# Side-chain swaps in a nanobody against a ketoreductase domain-containing protein

The target is a ketoreductase (KR) domain-containing protein from Eurotiomycetidae.

Target sequence: MGGTEDGRKSVLITGCSPGGIGNSLAREFHRNGLRVFATARDAKTIEDLASIGVETLSLTVDDEKSVRQCFEDIKGKLGEKGLDYLVNNA

Starting nanobody, numbered sequentially along the chain: EVQLVESGGGQVETGGSLRLSCQASGSTFSEYILAWFRQRPGKEREFVATISEKGRTTTYGSSVKGRFTISRDNAKSTVYLQMNSLKPEDTAVYYCYALSRFSQSWGQGTQVTVSS

Backbone model:
């Protein structure tokens, strides 16, 4: 599932640590059929989301290099479709 | 960008029912993903229900599944939460949430109080 044949709408959610609103949104948007990119400062802290098939990435929102790297990674995964939704929760 | 106004909260007895409404301003309502969250006394805001843009898919928090139903009427720019078989544990401020492409909004909340 990926590349040019993925018809799901996509969403990037920042601040997805367990116990927070971002984690809940990531889980439920995934169940709703969206392609979810969930982030936390350290992606290891959101393995609960990865275990159900959510795509996870590390992102430190006030670090320009981290932000650039995260968007480059997502752009590579989405190709021409681009990101459909952004939840800036961090 | 979008303004959300909840209504329909109030006091109801255990086992009763209540229907919450959330009216959104704006002409692009059909593009919104909509959700309800709640904040119980002394607790963090928690997920209740979400509904896709066209209303074709819904998901629910485990504590409300089977009792609550989210729905939307795009012609009226309104999302609803039908709450049945209410319990004292459902006492909370209920918040409407809307996600448009790169903007998200929260309503001000409506109080639901379930008496034993």
């Amino acid at each position: 599932m990926g590349g040019t044949e993925d018809g799901r709408k996509s969403v990037l959610i920042t601040g997805c640590s367990p116990g927070g609103i971002g984690n809940s949104l990531a889980r439920e948007f995934h169940r709703n059929g969206l392609r979810v990119f969930a982030t936390a400062r350290d992606a290891k802290t959101i393995e609960d989301l990865a275990s159900i098939g959510v795509e996870t990435l590390s992102l430190t929102v006030d670090d320009e290099k981290s932000v650039r790297q995260c968007f480059e990674d997502i752009k590579g995964k989405l190709g021409e479709k681009g990101l459909d939704y952004l939840v800036n929760n961090a | 960008e979008v303004q959300l106004v909840e209504s329909g909260g109030g006091q109801v007895e255990t086992g009763g029912s209540l229907r919450l409404s959330c009216q959104a301003s704006g002409s692009t309502f059909s593009e919104y993903i909509l959700a309800w969250f709640r904040q119980r006394p002394g607790k963090e805001r928690e997920f209740v229900a979400t509904i896709s843009e066209k209303g074709r898919t819904t998901t629910y928090g485990s504590s409300v599944k089977g009792r609550f139903t989210i729905s939307r009427d795009n012609a009226k720019s309104t999302v609803y939460l039908q709450m049945n078989s209410l319990k004292p544990e459902d006492t909370a401020v209920y918040y409407c949430y809307a996600l448009s492409r790169f903007s998200q909004s929260w309503g001000q909340g409506t109080q639901v109080t379930v008496s034993s």

All structures and binding effects here are computed rather than measured, and may be mistaken.

## T59K

Predicted affinity for the target falls sharply after T59K, and the parent sequence is kept. In the parent, T59 of the binder's CDR2 hydrogen-bonds to target E28 and rests against target R31. The mutant has no reliable modeled placement, so its contacts are unknown. Lysine might seem a good partner for E28, but it probably cannot reproduce the short reach of the threonine hydroxyl, and it brings positive charge near R31.

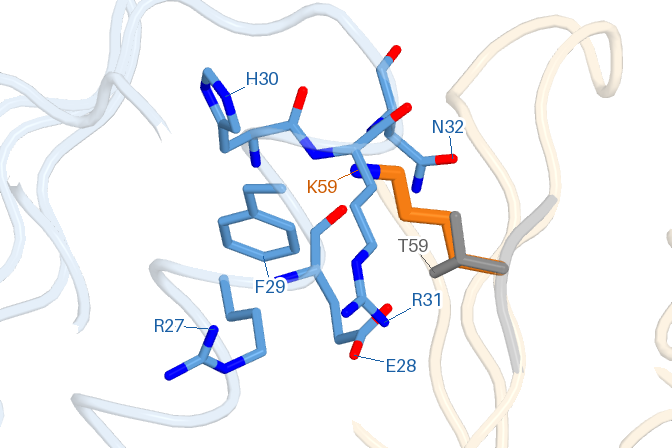
T59K overlaid on the parent's pose near target E28, R31 and N32, with the old side chain gray, the new one orange and target residues blue. These views use one predicted model apiece and draw its polar contacts as dashes; some don't hold up in repeat predictions, and the text doesn't count them.

## T50Q + I51F + Q104L

Modeling suggests that T50Q + I51F + Q104L greatly loosens binding relative to the parent sequence, which is retained. All three binder positions lie at the margin of the interface. In CDR2, T50 grazes target E28, F29 and N32, and I51 grazes N32; in CDR3, Q104 lightly meets target V87 and N88. The mutant cannot be placed with confidence. Larger side chains may crowd CDR2, and leucine lacks glutamine's polar amide, but no single swap can be blamed.

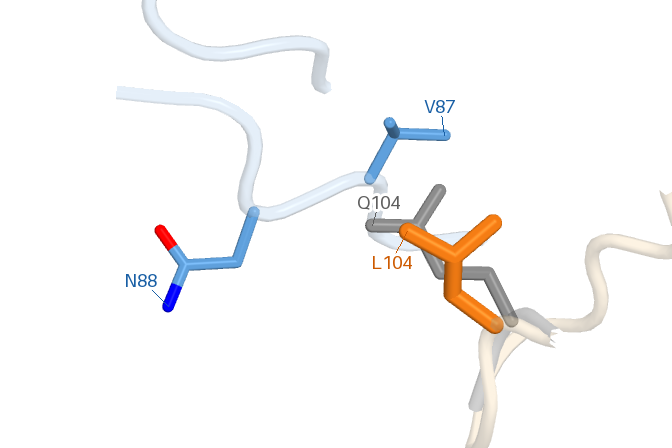
Q104L overlaid on the parent's pose beside target V87 and N88.

## I33M + I51S + F102L

The I33M + I51S + F102L mutant is predicted to bind less tightly than the parent sequence and is set aside. Binder I33, in CDR1, sits against a hydrophobic patch formed by target F29, L34 and Y85, while F102, in CDR3, lies on target Y85 and L86. Binder I51 only brushes target N32. The mutant's position is uncertain, although a flexible methionine and a smaller leucine could each fit the nonpolar surface less well.

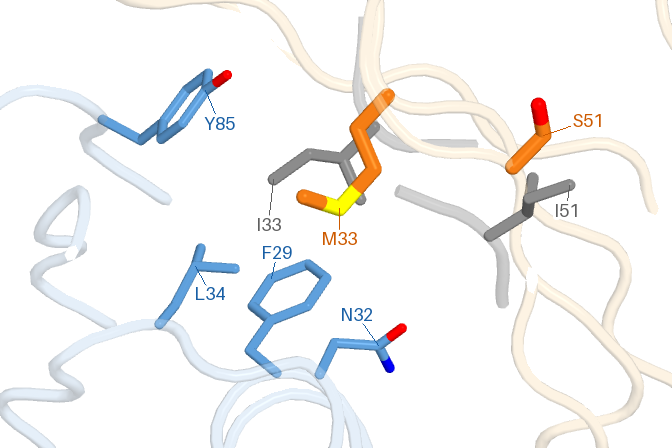
I33M and I51S with target F29, N32, L34 and Y85.

## I33R + L99P + S100A

I33R + L99P + S100A is expected to be a far worse binder than the parent sequence, which stands. Binder I33 and the CDR3 residue L99 share target F29 and Y85, and L99 also reaches V87; neighboring S100 scarcely meets Y85. No dependable complex emerges. Arginine would put a charge on a hydrophobic patch, and proline would restrict the CDR3 backbone, so either could account for the loss.

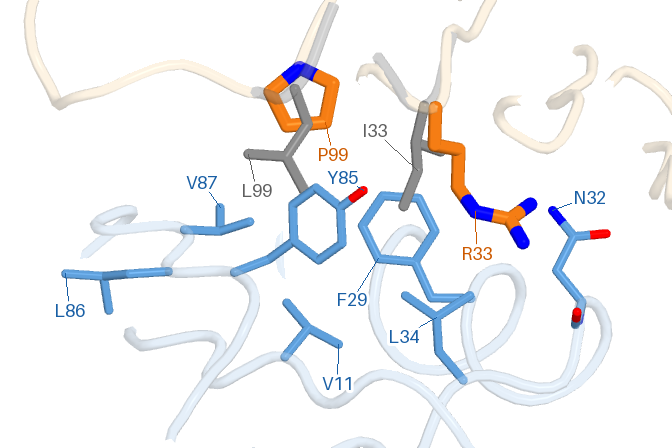
L99P and I33R overlaid on the parent's pose near target F29, L34, Y85 and V87.

## F102L

The computed affinity with F102L trails that of the parent sequence, so phenylalanine stays. Its ring lies against target Y85 and L86, whereas leucine keeps only a faint contact with L86. Binder R101 gains a hydrogen bond to the backbone of target L83, apparently without compensating. Position 102 seems to benefit from a broad aromatic side chain, and this swap may contribute to the decline with I33M + I51S + F102L.

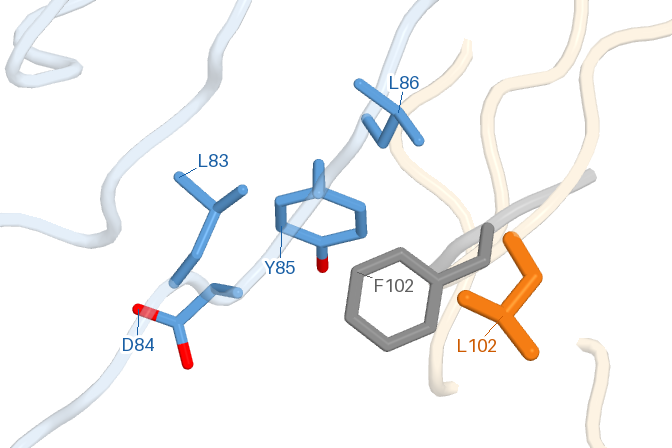
F102L beside target L83, D84, Y85 and L86.

## T59I

Predicted affinity is much reduced after T59I, and the parent sequence is unchanged. Isoleucine preserves threonine's branching but has no hydroxyl to offer target E28, and the mutant finds no convincing position on the target. Together with T59K, this suggests that the site beside target E28 and R31 suits a short hydrogen-bonding side chain better than a long cationic or a nonpolar one.

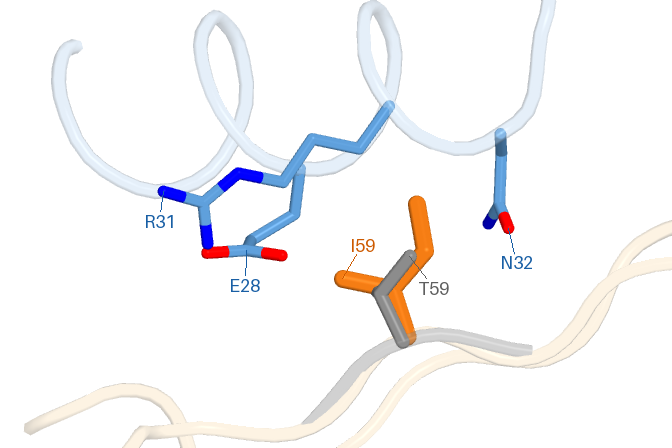
T59I overlaid on the parent's pose beside target E28, R31 and N32.

## R101Y

The model indicates that R101Y weakens binding substantially, so the parent sequence is retained. Binder R101, in CDR3, forms a salt bridge with target D84 and a backbone-to-backbone hydrogen bond with target L86. Tyrosine cannot form the salt bridge, though it could in principle keep the backbone bond. With the mutant's placement unresolved, the loss of arginine's long, hydrogen-donating side chain is only a plausible cause.

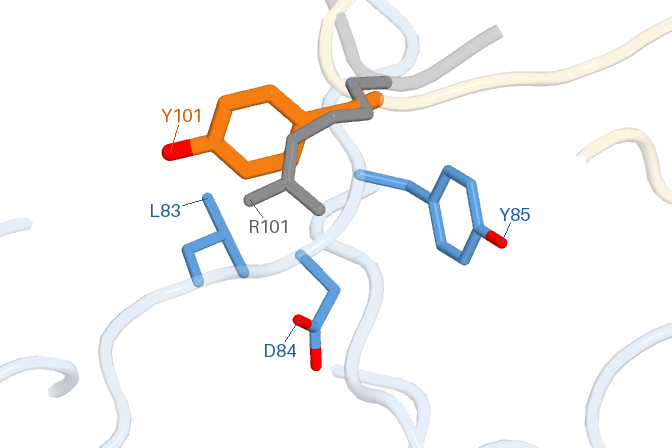
R101Y near target L83, D84 and Y85.

## T57S

The T57S mutant is predicted to bind more tightly than the parent sequence and takes its place. Threonine at this CDR2 position makes only glancing contact with target N32, whereas serine hydrogen-bonds to it. Both residues carry a hydroxyl, so removing the methyl group probably lets that hydroxyl turn toward the asparagine.

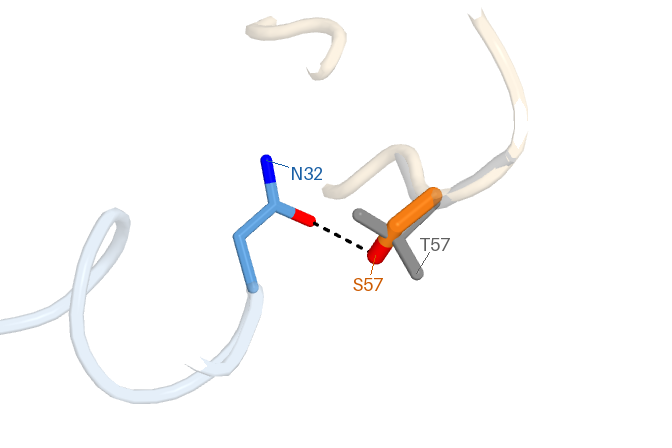
T57S beside target N32.

## E31K + R56D + L99V

E31K + R56D + L99V is computed to be a better binder than the parent sequence, and all three swaps are carried forward. Binder position 31, in CDR1, hydrogen-bonds to target Y85 through its backbone, a bond that survives the charge reversal. Position 56, in CDR2, has no persistent target contact before or after. Valine at 99 covers target F29, Y85 and V87, as leucine does.

Elsewhere, binder Q104 settles against target V87, while I33 leaves target L34 and R101 loses its salt bridge to target D84. That salt bridge is therefore dispensable in this background. The contacts do not clearly explain the gain, and no individual swap can be credited.

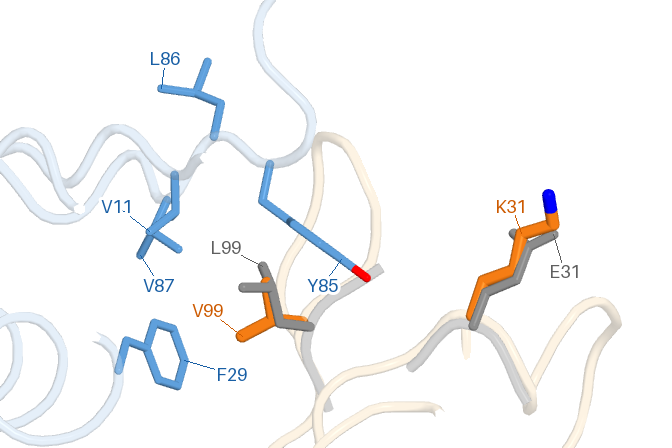
L99V and E31K with target F29, Y85, L86 and V87.

## E53D + S57Y + Y97H

The affinity predicted for E53D + S57Y + Y97H falls far short of the parent sequence's, and the swaps are dropped. In the parent, E53 of CDR2 forms a salt bridge with target K9, S57 hydrogen-bonds to the side chain and backbone of target N32, and Y97 of CDR3 leans on target L25. The mutant yields no trustworthy complex. Aspartate has a shorter reach, tyrosine may be too bulky beside N32, and histidine offers L25 less nonpolar surface, but these effects cannot be separated.

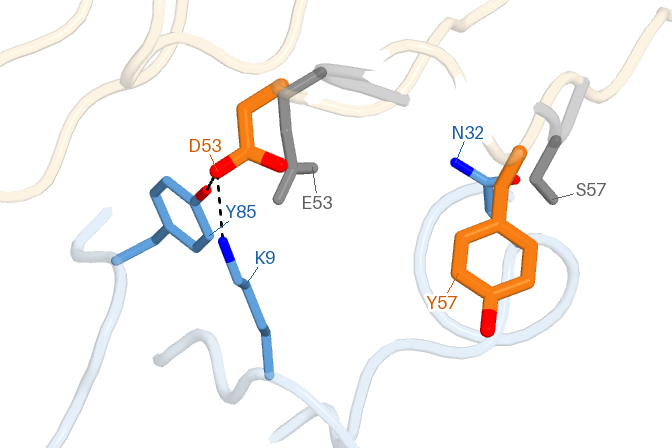
E53D and S57Y with target K9, N32 and Y85.

## I33L + S100T

Modeled affinity drops steeply after I33L + S100T, leaving the parent sequence in place. Binder I33 contacts target F29 and Y85, while S100 only skims Y85. Both swaps are conservative, yet the mutant has no well-defined placement. Leucine moves the branch point at 33 and threonine adds one at 100, so a tight requirement for shape at either site is possible.

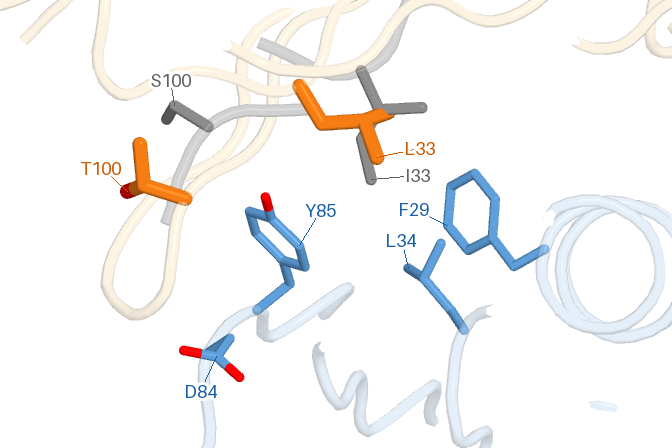
I33L and S100T with target F29, L34, D84 and Y85.

## V99R

The calculations suggest that V99R loosens binding greatly, and the parent sequence keeps its valine. That residue nestles among target F29, Y85 and V87. The mutant's contacts cannot be assigned, but a long, charged side chain is probably costly to bury there. Leucine and valine both occupy the site in modeled complexes, which points to a preference for aliphatic residues.

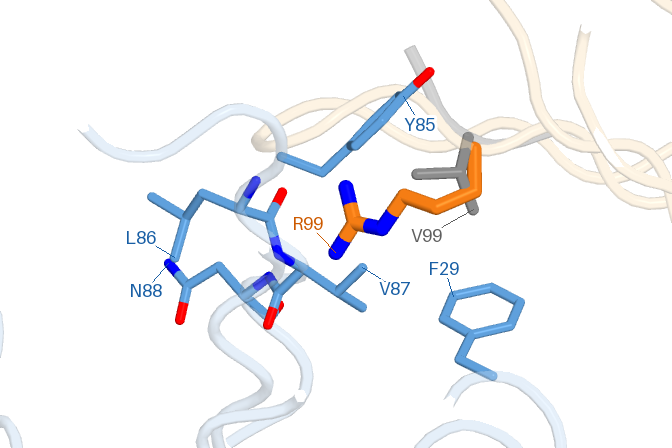
V99R overlaid on the parent's pose among target F29, Y85, L86 and V87.

## S52T + F102Y

The S52T + F102Y mutant is expected to bind more tightly and becomes the parent sequence. In CDR2, serine at 52 hardly reaches target N32, whereas threonine presses against it. Binder S57 also gains close contact with N32, though it loses its hydrogen bond to that residue's backbone, and E53 loses its salt bridge with target K9. Position 102 stays aromatic and only brushes target L86, both before and after. A snugger fit around N32 may explain the gain, but neither swap is tested alone.

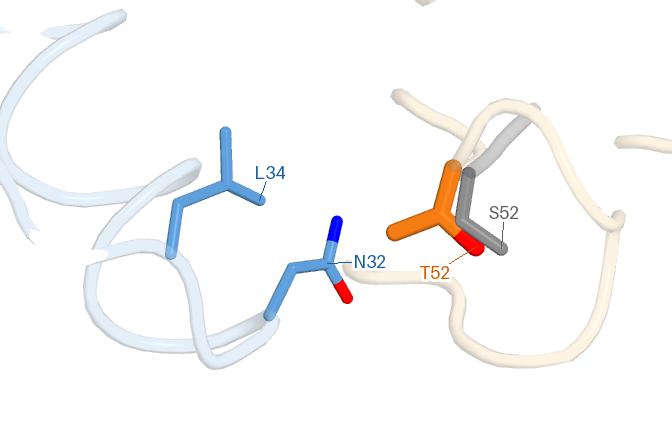
S52T near target N32 and L34.

## T58V + T59I

T58V + T59I is predicted to be a much poorer binder than the parent sequence and is discarded. In CDR2, the backbone of T58 hydrogen-bonds to target N32, while T59 bonds to target E28 and lies against R31 and N32. The mutant cannot be positioned reliably. Valine could in principle preserve a backbone bond, and T59I alone is strongly unfavorable in the starting design, so losing the hydroxyl at 59 may be explanation enough.

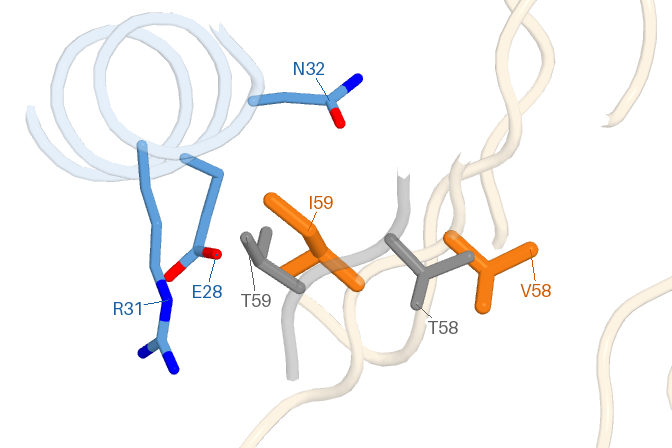
T59I and T58V beside target E28, R31 and N32.

## S57T

The modeled affinity with S57T is below that of the parent sequence, so serine stays. Threonine still rests against target N32 but loses the hydrogen bond, and the backbone bond from binder T58 to N32 also disappears. This reversal agrees with T57S in a different background: the extra methyl appears to disturb hydrogen bonding around N32.

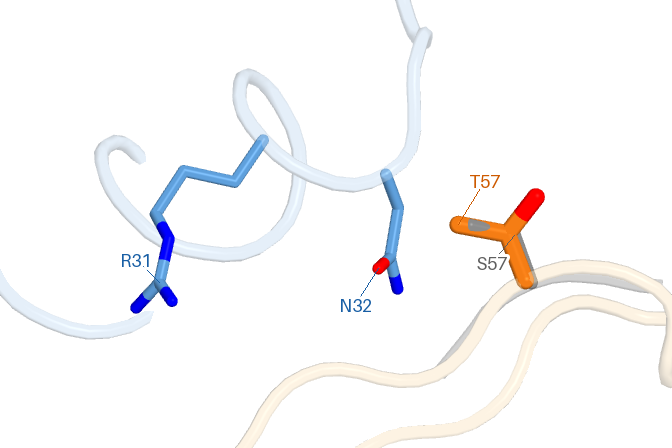
S57T beside target R31 and N32.

## S100A

Predicted affinity is essentially unchanged after S100A, and the parent sequence is kept. Binder S100 grazes target Y85 and L86, whereas alanine grazes only Y85; elsewhere, T59 gains a hydrogen bond to target N32. The serine hydroxyl seems to contribute little, which makes S100A an unlikely cause of the loss with I33R + L99P + S100A.

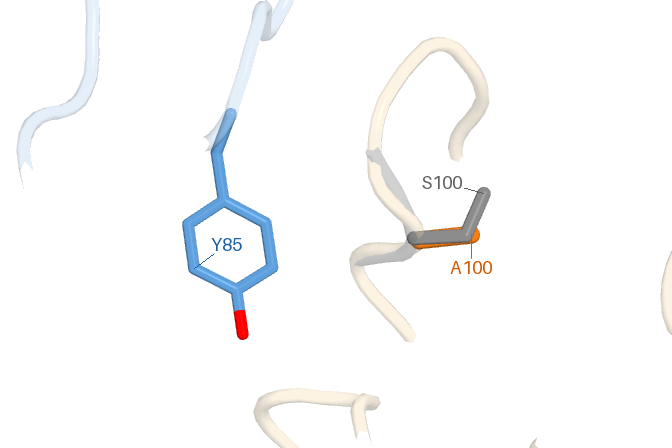
S100A beside target Y85.

## The resulting design and the target's preferences

The best design carries E31K + S52T + R56D + T57S + L99V + F102Y. It is predicted to bind far better than the starting nanobody, and its interface is modeled with confidence.

Final sequence: EVQLVESGGGQVETGGSLRLSCQASGSTFSKYILAWFRQRPGKEREFVATITEKGDSTTYGSSVKGRFTISRDNAKSTVYLQMNSLKPEDTAVYYCYAVSRYSQSWGQGTQVTVSS

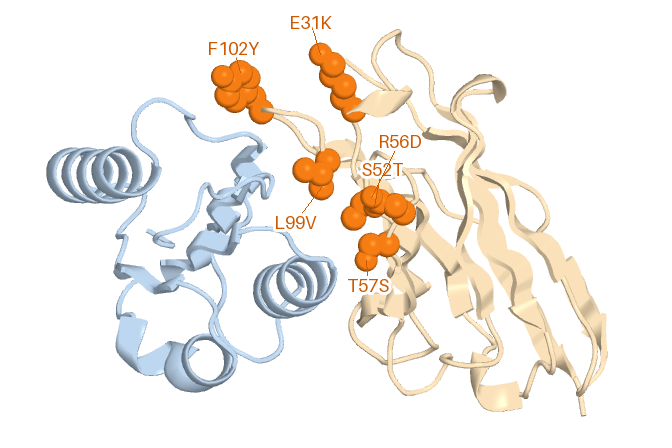
The final complex, with the target pale blue, the binder pale orange and side chains that differ from the start as orange spheres.

The predictions favor nonpolar side chains over the target's hydrophobic surface. Binder I33 and V99 cover target F29 and Y85, with V99 extending to V87, while F37, Y97 and W106 cover the helix residues I21 and L25. Along the target's strand, binder K31 and R101 use their backbones to bond to Y85 and L86. R101 also bonds to the backbone of target L83, and Q104 to the backbone of L86 and N88. At binder position 102, an aromatic ring is favored over leucine.

Around target E28, R31 and N32, the predictions favor small hydroxyl-bearing residues: serine at 57 and threonine at 59, supported by T52 and the backbone of T58. Binder F47 also contacts E28, while K65 lies near the like-charged R31, a possible liability that remains untested.

The swaps to avoid, according to the models, are arginine at 99, lysine or isoleucine at 59, tyrosine at 101 and threonine at 57. Changes at 33 also warrant caution, although they appear only in combinations. The salt bridges to target K9 and D84 are absent from the final design, so the predicted interface rests chiefly on hydrophobic fit and well-placed hydrogen bonds.